Student: The target is a thiol-disulfide oxidoreductase from Bacteroidota, and the binder is a 64-residue minibinder.
Target sequence: MKFIRKHLFTLLFLTIFGLLLYPPTGVPIKAFVQRLLMISPGVLDESERVMLSDYNWTLSEVDGGTKNFSDSHNKVCIVNLWATWCPPCVAELPSMQRLYNRYGDRVDFYFVSAEDPGTVQRFLQKKNYELPVYIEVERPPAEMQVTTIPTTFLIDKNGRILIQKTGAAKWDSEKVRALLDSLLQ
Starting binder: MDYEELEGLMLEMLFLLAIGGNPEEYEEMVEKFKKYIKENEDELDDEEKKLLYFMIMLMEEYAQ

Predicted structure:
Amino acid sequence: MKFIRKHLFTLLFLTIFGLLLYPPTGVPIKAFVQRLLMISPGVLDESERVMLSDYNWTLSEVDGGTKNFSDSHNKVCIVNLWATWCPPCVAELPSMQRLYNRYGDRVDFYFVSAEDPGTVQRFLQKKNYELPVYIEVERPPAEMQVTTIPTTFLIDKNGRILIQKTGAAKWDSEKVRALLDSLLQ
Amino acid sequence: MDYEELEGLMLEMLFLLAIGGNPEEYEEMVEKFKKYIKENEDELDDEEKKLLYFMIMLMEEYAQ
Repeated sequence: MKFIRKHLFTLLFLTIFGLLLYPPTGVPIKAFVQRLLMISPGVLDESERVMLSDYNWTLSEVDGGTKNFSDSHNKVCIVNLWATWCPPCVAELPSMQRLYNRYGDRVDFYFVSAEDPGTVQRFLQKKNYELPVYIEVERPPAEMQVTTIPTTFLIDKNGRILIQKTGAAKWDSEKVRALLDSLLQ
Repeated sequence: MDYEELEGLMLEMLFLLAIGGNPEEYEEMVEKFKKYIKENEDELDDEEKKLLYFMIMLMEEYAQ
């Protein structure tokens, strides 16, 4: 213990290390740091773009109602797979809120979590987010099945996946806005 | 004993935790700490070794 007792650096390190490892303090801290490093998502090359084969995907609304992804057939839509415990997921939410504020009346947004509805509601209320959140009750379409979150799909009116981004990104970027404006013409 | 090297490794670990590393990056970080302990074994007292090994154990658990 001589090392710890004699060095302020060691005490500060152990404090920060503990805060980062403890989820209630760690998730917000990591999200803040990762938000500083986020960049715009990339658009898939033409050869990488796949078509959704099926839009039939039942989701639960937080209030207990149901929603089917088929309601977004022939619409531009954005599907975000996330969780409240996921620091990069949380890191990108402010930019997603800004994008939703601008396009929510013309683009269908789906923020899909496998968590308990109450957990998701409390998180969004505490952080003052107003996003269309759904609860996963069945697997997504095959083309949107992933093992890592956050993952976000931007899908055009024909069902082509133009963006598939794993990891945090800056969604209210000029690149994303220009793409959405082009698709909505 | 070179505390500067240990402090450098500790800062590198904090940045990796904060920015979000993958399991391989965490494993590499753990191996760097184990190498440091082995190379400085004669200069570390028992309390220092216990603390460093406890820290490694927490990092390995977190990385899973």

Tutor: Every statement about binding here comes from computation, structures and outcomes alike; nothing has been measured.

Student: Take G20E, in the loop after the binder's first helix. If this mutant were made, would it lose grip on the target?

Tutor: No, its grip is predicted to tighten, so Glu20 is carried forward. Gly20 has no side chain and only grazes the target's Gln34. Glu20 reaches the target's Lys30 and Pro87, forming a salt bridge with Lys30 and a hydrogen bond to Gln34. A few contacts elsewhere disappear, including one between the binder's Leu17 and the target's Leu21. The likely reason for the gain is charge: an acid now meets a lysine.

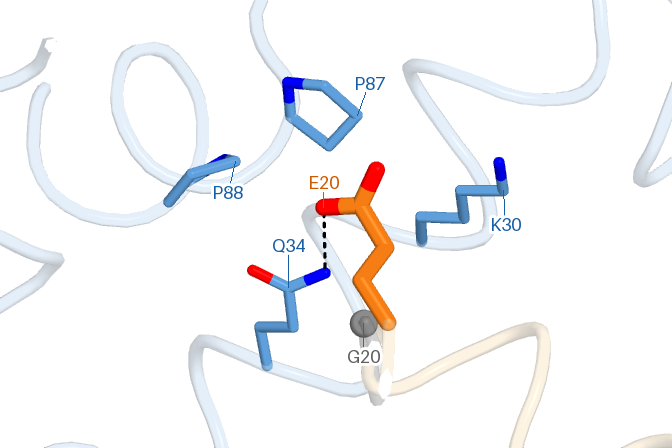
Close-up of G20E with the target's Lys30, Gln34, Pro87 and Pro88; the old side chain is gray, the new one orange and the target's residues blue. Throughout, dashed lines are the polar contacts of just the one model drawn; the discussion ignores those that don't recur across predictions.

Student: Next, L14W in helix 1 together with E48I in helix 3. How do these substitutions alter the interaction between the binder and the target?

Tutor: The interaction is strongly diminished, according to the predictions, and the running best stays. In that design, Leu14 sits against the target's Phe13, Ile16 and Phe17, while Glu48 forms a salt bridge with the target's Lys6. The mutant's modelled complex is too uncertain to show what replaces those contacts. Losing the acid opposite Lys6 probably hurts, and Trp may be too large for Leu14's place, but the pair can't be separated.

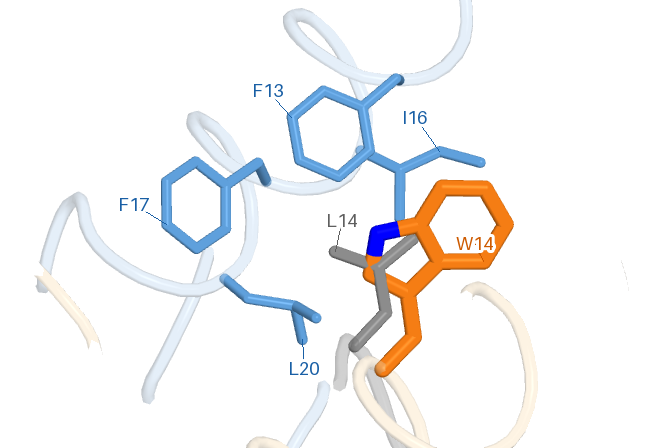
Close-up of L14W with the target's Phe13, Ile16, Phe17 and Leu20.

Student: Now L14I with E20I. Is this mutant predicted to bind the target weaker than the running best, or stronger?

Tutor: Much weaker, most likely, so neither substitution is kept. Leu14 touches the target's Phe13, Ile16 and Phe17, and Glu20 holds Lys30 and Gln34. No trustworthy placement emerges for the mutant, so its new contacts can't be read. Ile20 cannot form a salt bridge or a side-chain hydrogen bond, which plausibly accounts for part of the loss. Ile14 may contribute too, but its share is unknown.

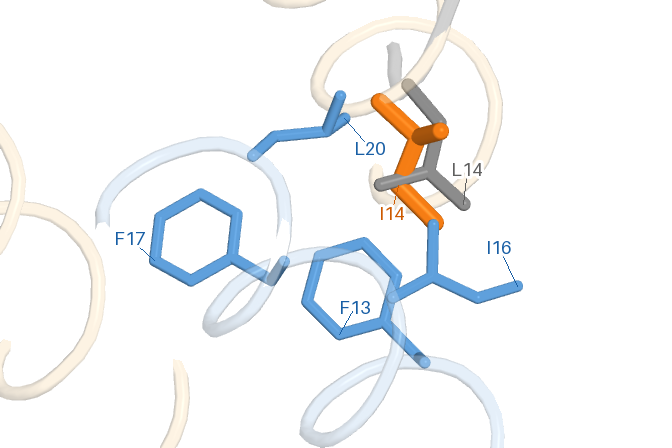
Close-up of L14I with the target's Phe13, Ile16, Phe17 and Leu20.

Student: Would E20Q in the loop, combined with Y62V in helix 3, be a step backward for this binder?

Tutor: Yes, binding is expected to worsen by a wide margin, and the running best is unchanged. Gln20 is polar but uncharged, so it can't keep the salt bridge that Glu20 makes with the target's Lys30. Val62 is also much smaller than Tyr62, which rests on the target's Leu21. Either change could matter. The model doesn't settle on a binding arrangement, so it doesn't say which matters more.

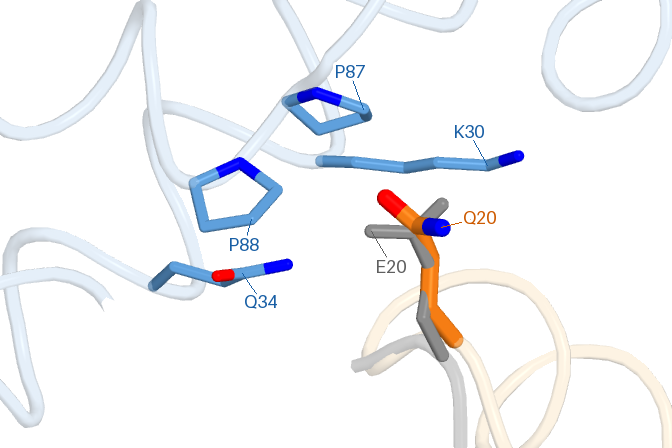
Close-up of E20Q with the target's Lys30, Gln34, Pro87 and Pro88.

Student: After A18Y, in helix 1, is binding to the target going down?

Tutor: Yes, it goes down, and by a lot in the predictions; Ala18 stays. Ala18 lies against the target's Val33, and its backbone hydrogen-bonds to Gln34. This is a single substitution, so the loss belongs to it. The mutant's own contacts can't be read with any confidence, but a likely cause is size: Tyr is far bulkier than Ala at a spot close to the target.

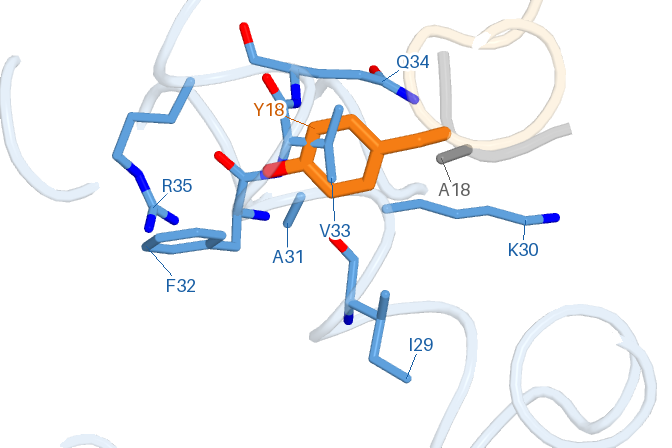
Close-up of A18Y, laid onto the earlier design's pose, with the target's Ile29, Lys30, Ala31, Phe32, Val33, Gln34 and Arg35.

Student: And A18G with M55I in helix 3: gain, loss or no change?

Tutor: A large loss, as modelled, so both are dropped. Gly18 lacks the methyl group that Ala18 places against the target's Val33. Met55, which touches the target's Phe13, becomes the branched Ile55. The lost methyl may cost some contact, but the predicted complex is too unsettled to confirm it, and the two substitutions were made together.

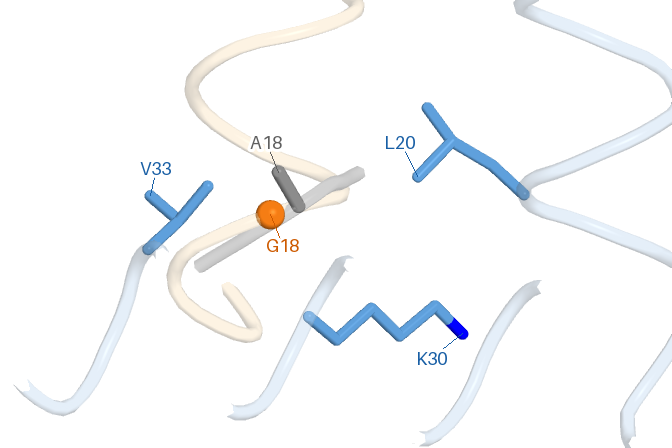
Close-up of A18G, laid onto the earlier design's pose, with the target's Leu20, Lys30 and Val33.

Student: Consider M10Q in helix 1 with E27R in helix 2. If this mutant were made, would it lose grip on the target?

Tutor: No, its grip is predicted to tighten, and both substitutions join the running best. Met10 touches the target's Phe9 and Phe13. Gln10 keeps both and adds a hydrogen bond to Thr10, which a polar side chain can do and Met's cannot. Residue 27 has no steady contact with the target before or after. That makes Gln10 the likelier source of the gain, though E27R is not tested alone.

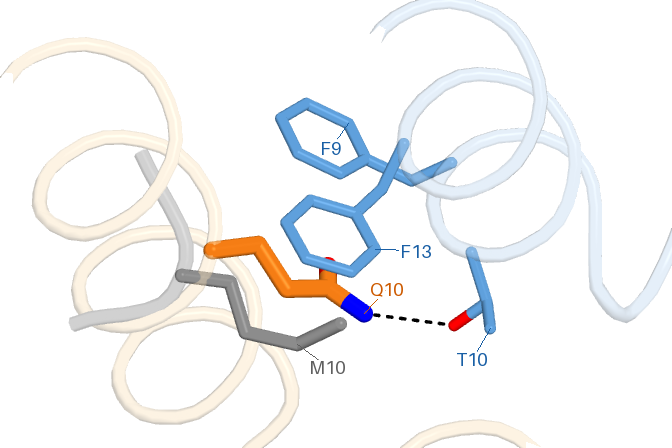
Close-up of M10Q with the target's Phe9, Thr10 and Phe13.

Student: How do L14M in helix 1 and Y62I in helix 3 alter the interaction?

Tutor: It is greatly diminished in the predictions, so Leu14 and Tyr62 remain. Met14 still meets the target's Phe13 and Ile16 but no longer Phe17. Ile62 keeps Leu21 and even gains Phe17. The lost contact at position 14 may contribute, but other contacts are gained, so the contacts alone don't explain so large a drop.

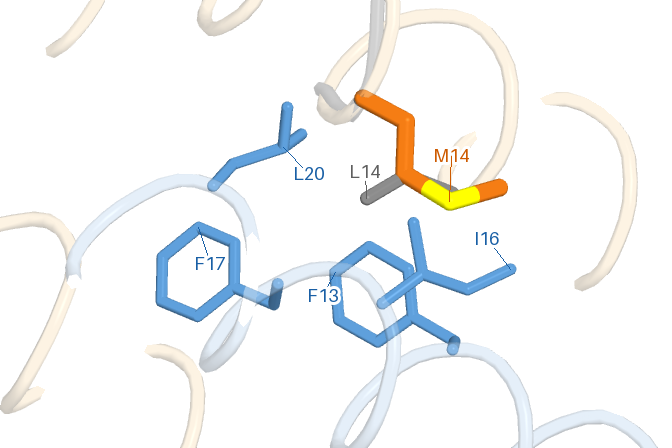
Close-up of L14M with the target's Phe13, Ile16, Phe17 and Leu20.

Student: Is Q10M in helix 1, with M59E in helix 3, predicted to bind weaker than the running best, or stronger?

Tutor: Weaker, most likely, so Gln10 and Met59 stay. Met10 keeps the target's Phe9 and Phe13 but gives up the hydrogen bond to Thr10. Met59 touches Phe13 and Phe17, whereas Glu59 has no steady contact with the target. A charged side chain probably suits those two phenylalanines poorly. Both substitutions remove something, so the loss can't be divided between them.

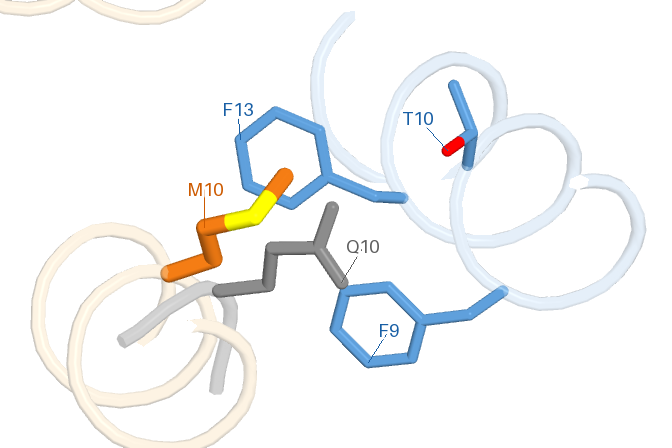
Close-up of Q10M with the target's Phe9, Thr10 and Phe13.

Student: Would M55L together with Y62E, both in helix 3, be a step backward?

Tutor: Yes, binding is expected to worsen, and neither is carried forward. Leu55 keeps the target's Phe13 but loses Leu14. Glu62 only brushes Leu21, where Tyr62 made a fuller contact. An acid is a poor match for a greasy leucine, which makes Y62E a reasonable suspect. This mutant doesn't prove it, because M55L came along.

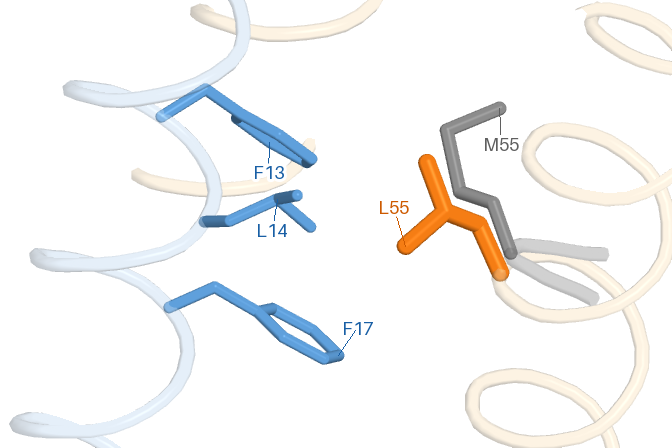
Close-up of M55L, with the old binder laid onto the new pose, and the target's Phe13, Leu14 and Phe17.

Student: After E7K, in helix 1, is binding going down?

Tutor: No, it stays about level in the predictions, and Glu7 is kept. Glu7 touches the target's Phe9, and so does Lys7. The charge is reversed, but the listed contact survives, which probably explains why so little changes.

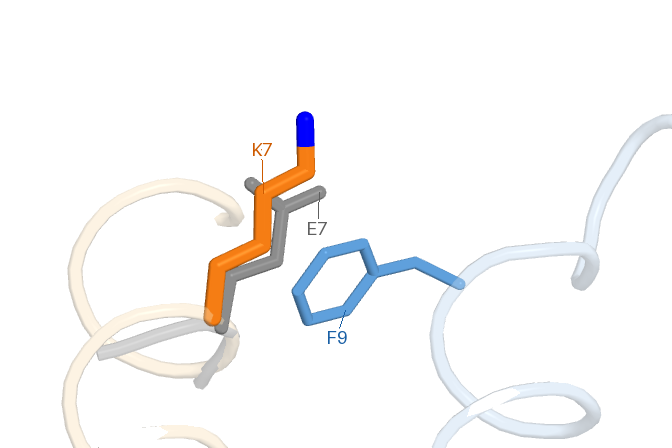
Close-up of E7K with the target's Phe9.

Student: L14F in helix 1 with D45G in the loop before helix 3: gain, loss or no change?

Tutor: A large predicted loss, so the running best stands. Leu14 contacts the target's Phe13, Ile16 and Phe17; Phe14 keeps only Ile16 and picks up Leu20. Asp45 forms a salt bridge with the target's Lys6, and Gly45, having no side chain, cannot. Both changes plausibly cost binding, in unknown proportion.

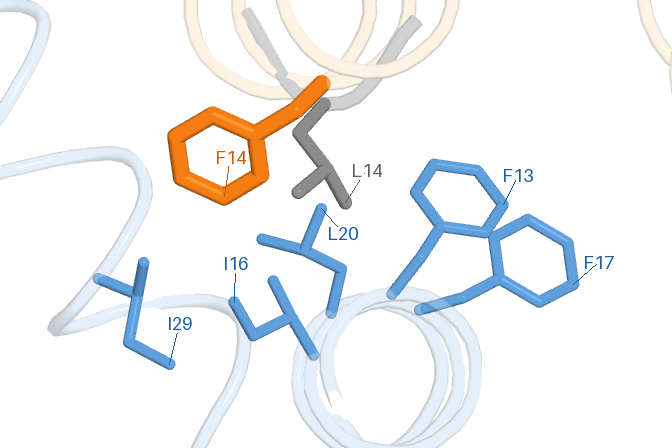
Close-up of L14F with the target's Phe13, Ile16, Phe17, Leu20 and Ile29.

Student: If I19S in helix 1 and E47D in helix 3 were made together, would the mutant lose grip?

Tutor: Yes, its grip is predicted to loosen badly, and both are rejected. Ile19 only grazes the target's Val33, Gln34 and Leu37, and Ser19 does the same. Asp47, one carbon shorter than Glu47, loses the contact with the target's Phe3. The hydrogen bond from Gln10 to Thr10 also vanishes. These are modest changes, and they don't really explain a drop of this size.

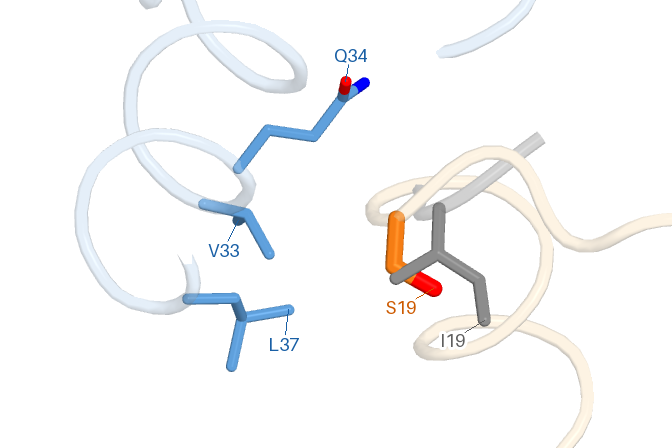
Close-up of I19S with the target's Val33, Gln34 and Leu37.

Student: How does E20M, in the loop, alter the interaction?

Tutor: It is diminished, according to the predictions, so Glu20 stays. Met20 still lies against the target's Lys30 and Pro87 and adds Pro88, but the hydrogen bond from residue 20 to Gln34 is gone. E20M is made alone, so the loss is its own. Presumably more greasy contact doesn't make up for losing a charged, polar group beside Lys30 and Gln34.

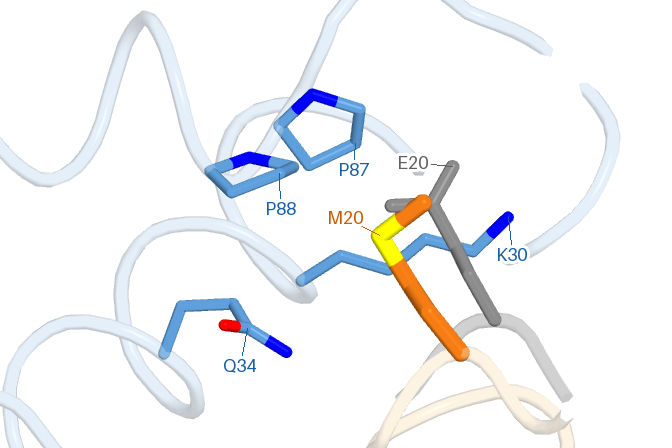
Close-up of E20M with the target's Lys30, Gln34, Pro87 and Pro88.

Student: Is M55L with L58F, both in helix 3, predicted to bind weaker than the running best, or stronger?

Tutor: Stronger, most likely, and both are carried forward. Leu55 keeps the target's Phe13 and gives up Leu14. Leu58 barely reaches Leu14 and Phe17, while Phe58 sits firmly against Phe17 and Leu21. The larger aromatic ring probably helps there. The hydrogen bond from Gln10 to Thr10 is lost, yet the prediction still improves. The contacts point to Phe58, but the pair isn't split.

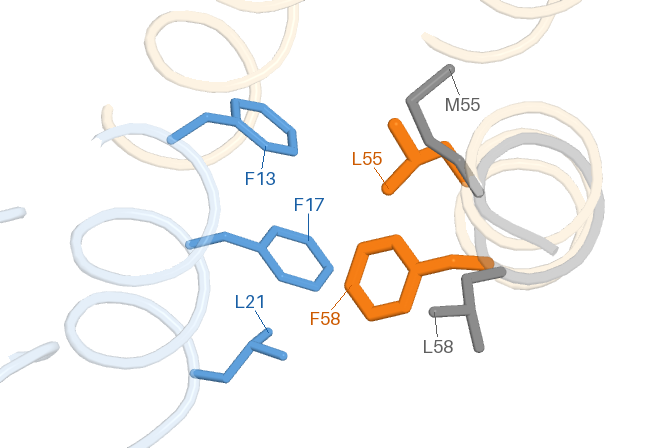
Close-up of M55L and L58F, with the old binder laid onto the new pose, and the target's Phe13, Phe17 and Leu21.

Student: Would L11I, in helix 1, be a step backward?

Tutor: No, more like standing still, as predicted, and Leu11 is kept. Leu11 and Ile11 both touch the target's Phe9. They are similar in size and equally greasy, which fits the flat result.

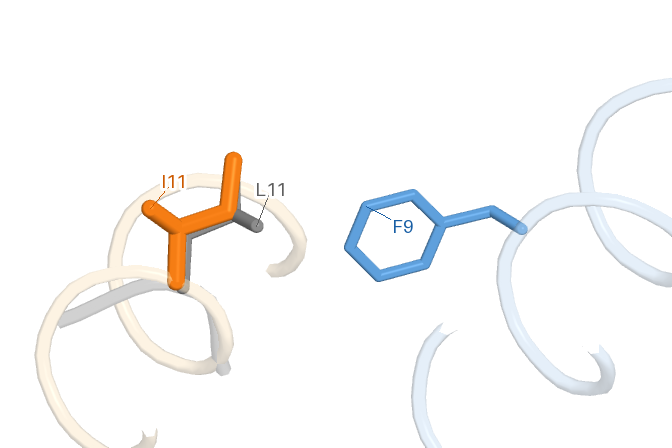
Close-up of L11I with the target's Phe9.

Student: After Y3E and L11I, both in helix 1, is binding going down?

Tutor: No, it stays roughly level in the predictions, and the running best is unchanged. Tyr3 lies against the target's Lys6, while Glu3 only skims Arg5 and Lys6. Ile11 keeps Phe9. An acid near two basic residues might be expected to help, but no firm contact forms, which may be why nothing is gained.

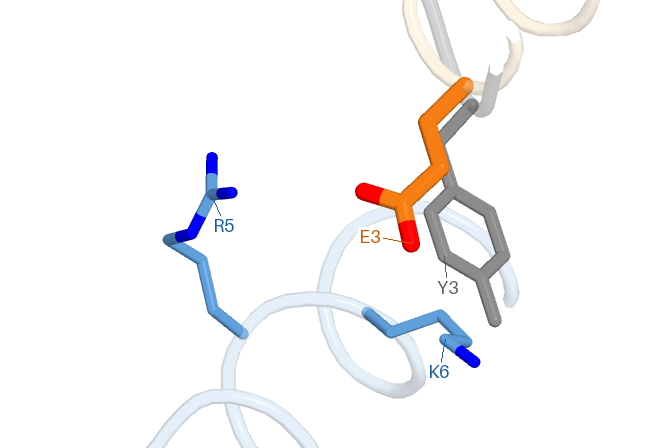
Close-up of Y3E with the target's Arg5 and Lys6.

Student: Which design is the overall best, then?

Tutor: The one carrying G20E, M10Q, E27R, M55L and L58F. It is predicted to bind far more strongly than the start.
Final binder: MDYEELEGLQLEMLFLLAIEGNPEEYREMVEKFKKYIKENEDELDDEEKKLLYFLIMFMEEYAQ

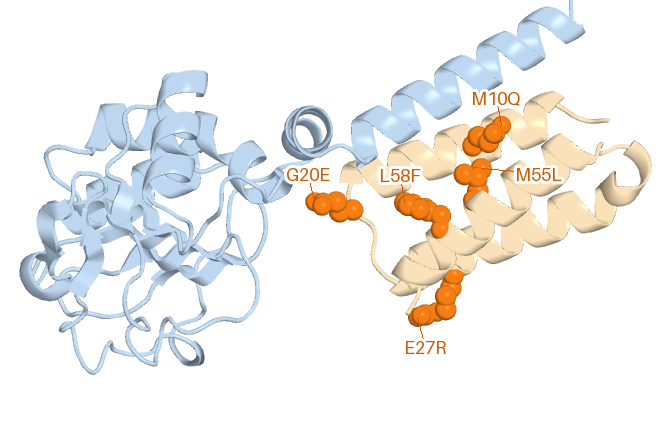
The whole final complex, with the target pale blue, the binder pale orange and the side chains that differ from the start shown as orange spheres.

Student: What does this target want from a binder?

Tutor: The predictions favor a greasy core with charged, polar edges. In the core, the binder's Leu14 meets the target's Phe13, Ile16, Phe17 and Leu20. Trp, Ile, Met and Phe there all came with large predicted losses, though always beside a second substitution, so keeping Leu is the cautious choice. In helix 3, Leu55 and Phe58 cover Phe13, Phe17 and Leu21; an aromatic at 58 looks favorable, with the doubt that the two arrived together.

Position 18 wants something small. Tyr alone is predicted to be very harmful, and Gly also fared badly, though paired with M55I. Ala18 fits against Val33 while its backbone bonds to Gln34.

At the edge, position 20 wants an acid for Lys30 and Gln34. Glu beat Gly and Met in single substitutions, and Ile and Gln did poorly in pairs. Glu48 faces Lys6 and is worth keeping, though its replacement was only tested alongside L14W. Gln10 looks useful, but its hydrogen bond to Thr10 is not essential, since the final design lacks it.

Positions 7 and 11 appear tolerant, as does 3, judged from a pair. What to avoid is a bulky side chain at 18, a greasy one at 20 and, more tentatively, an acid at 59 or 62, where the neighbors are greasy.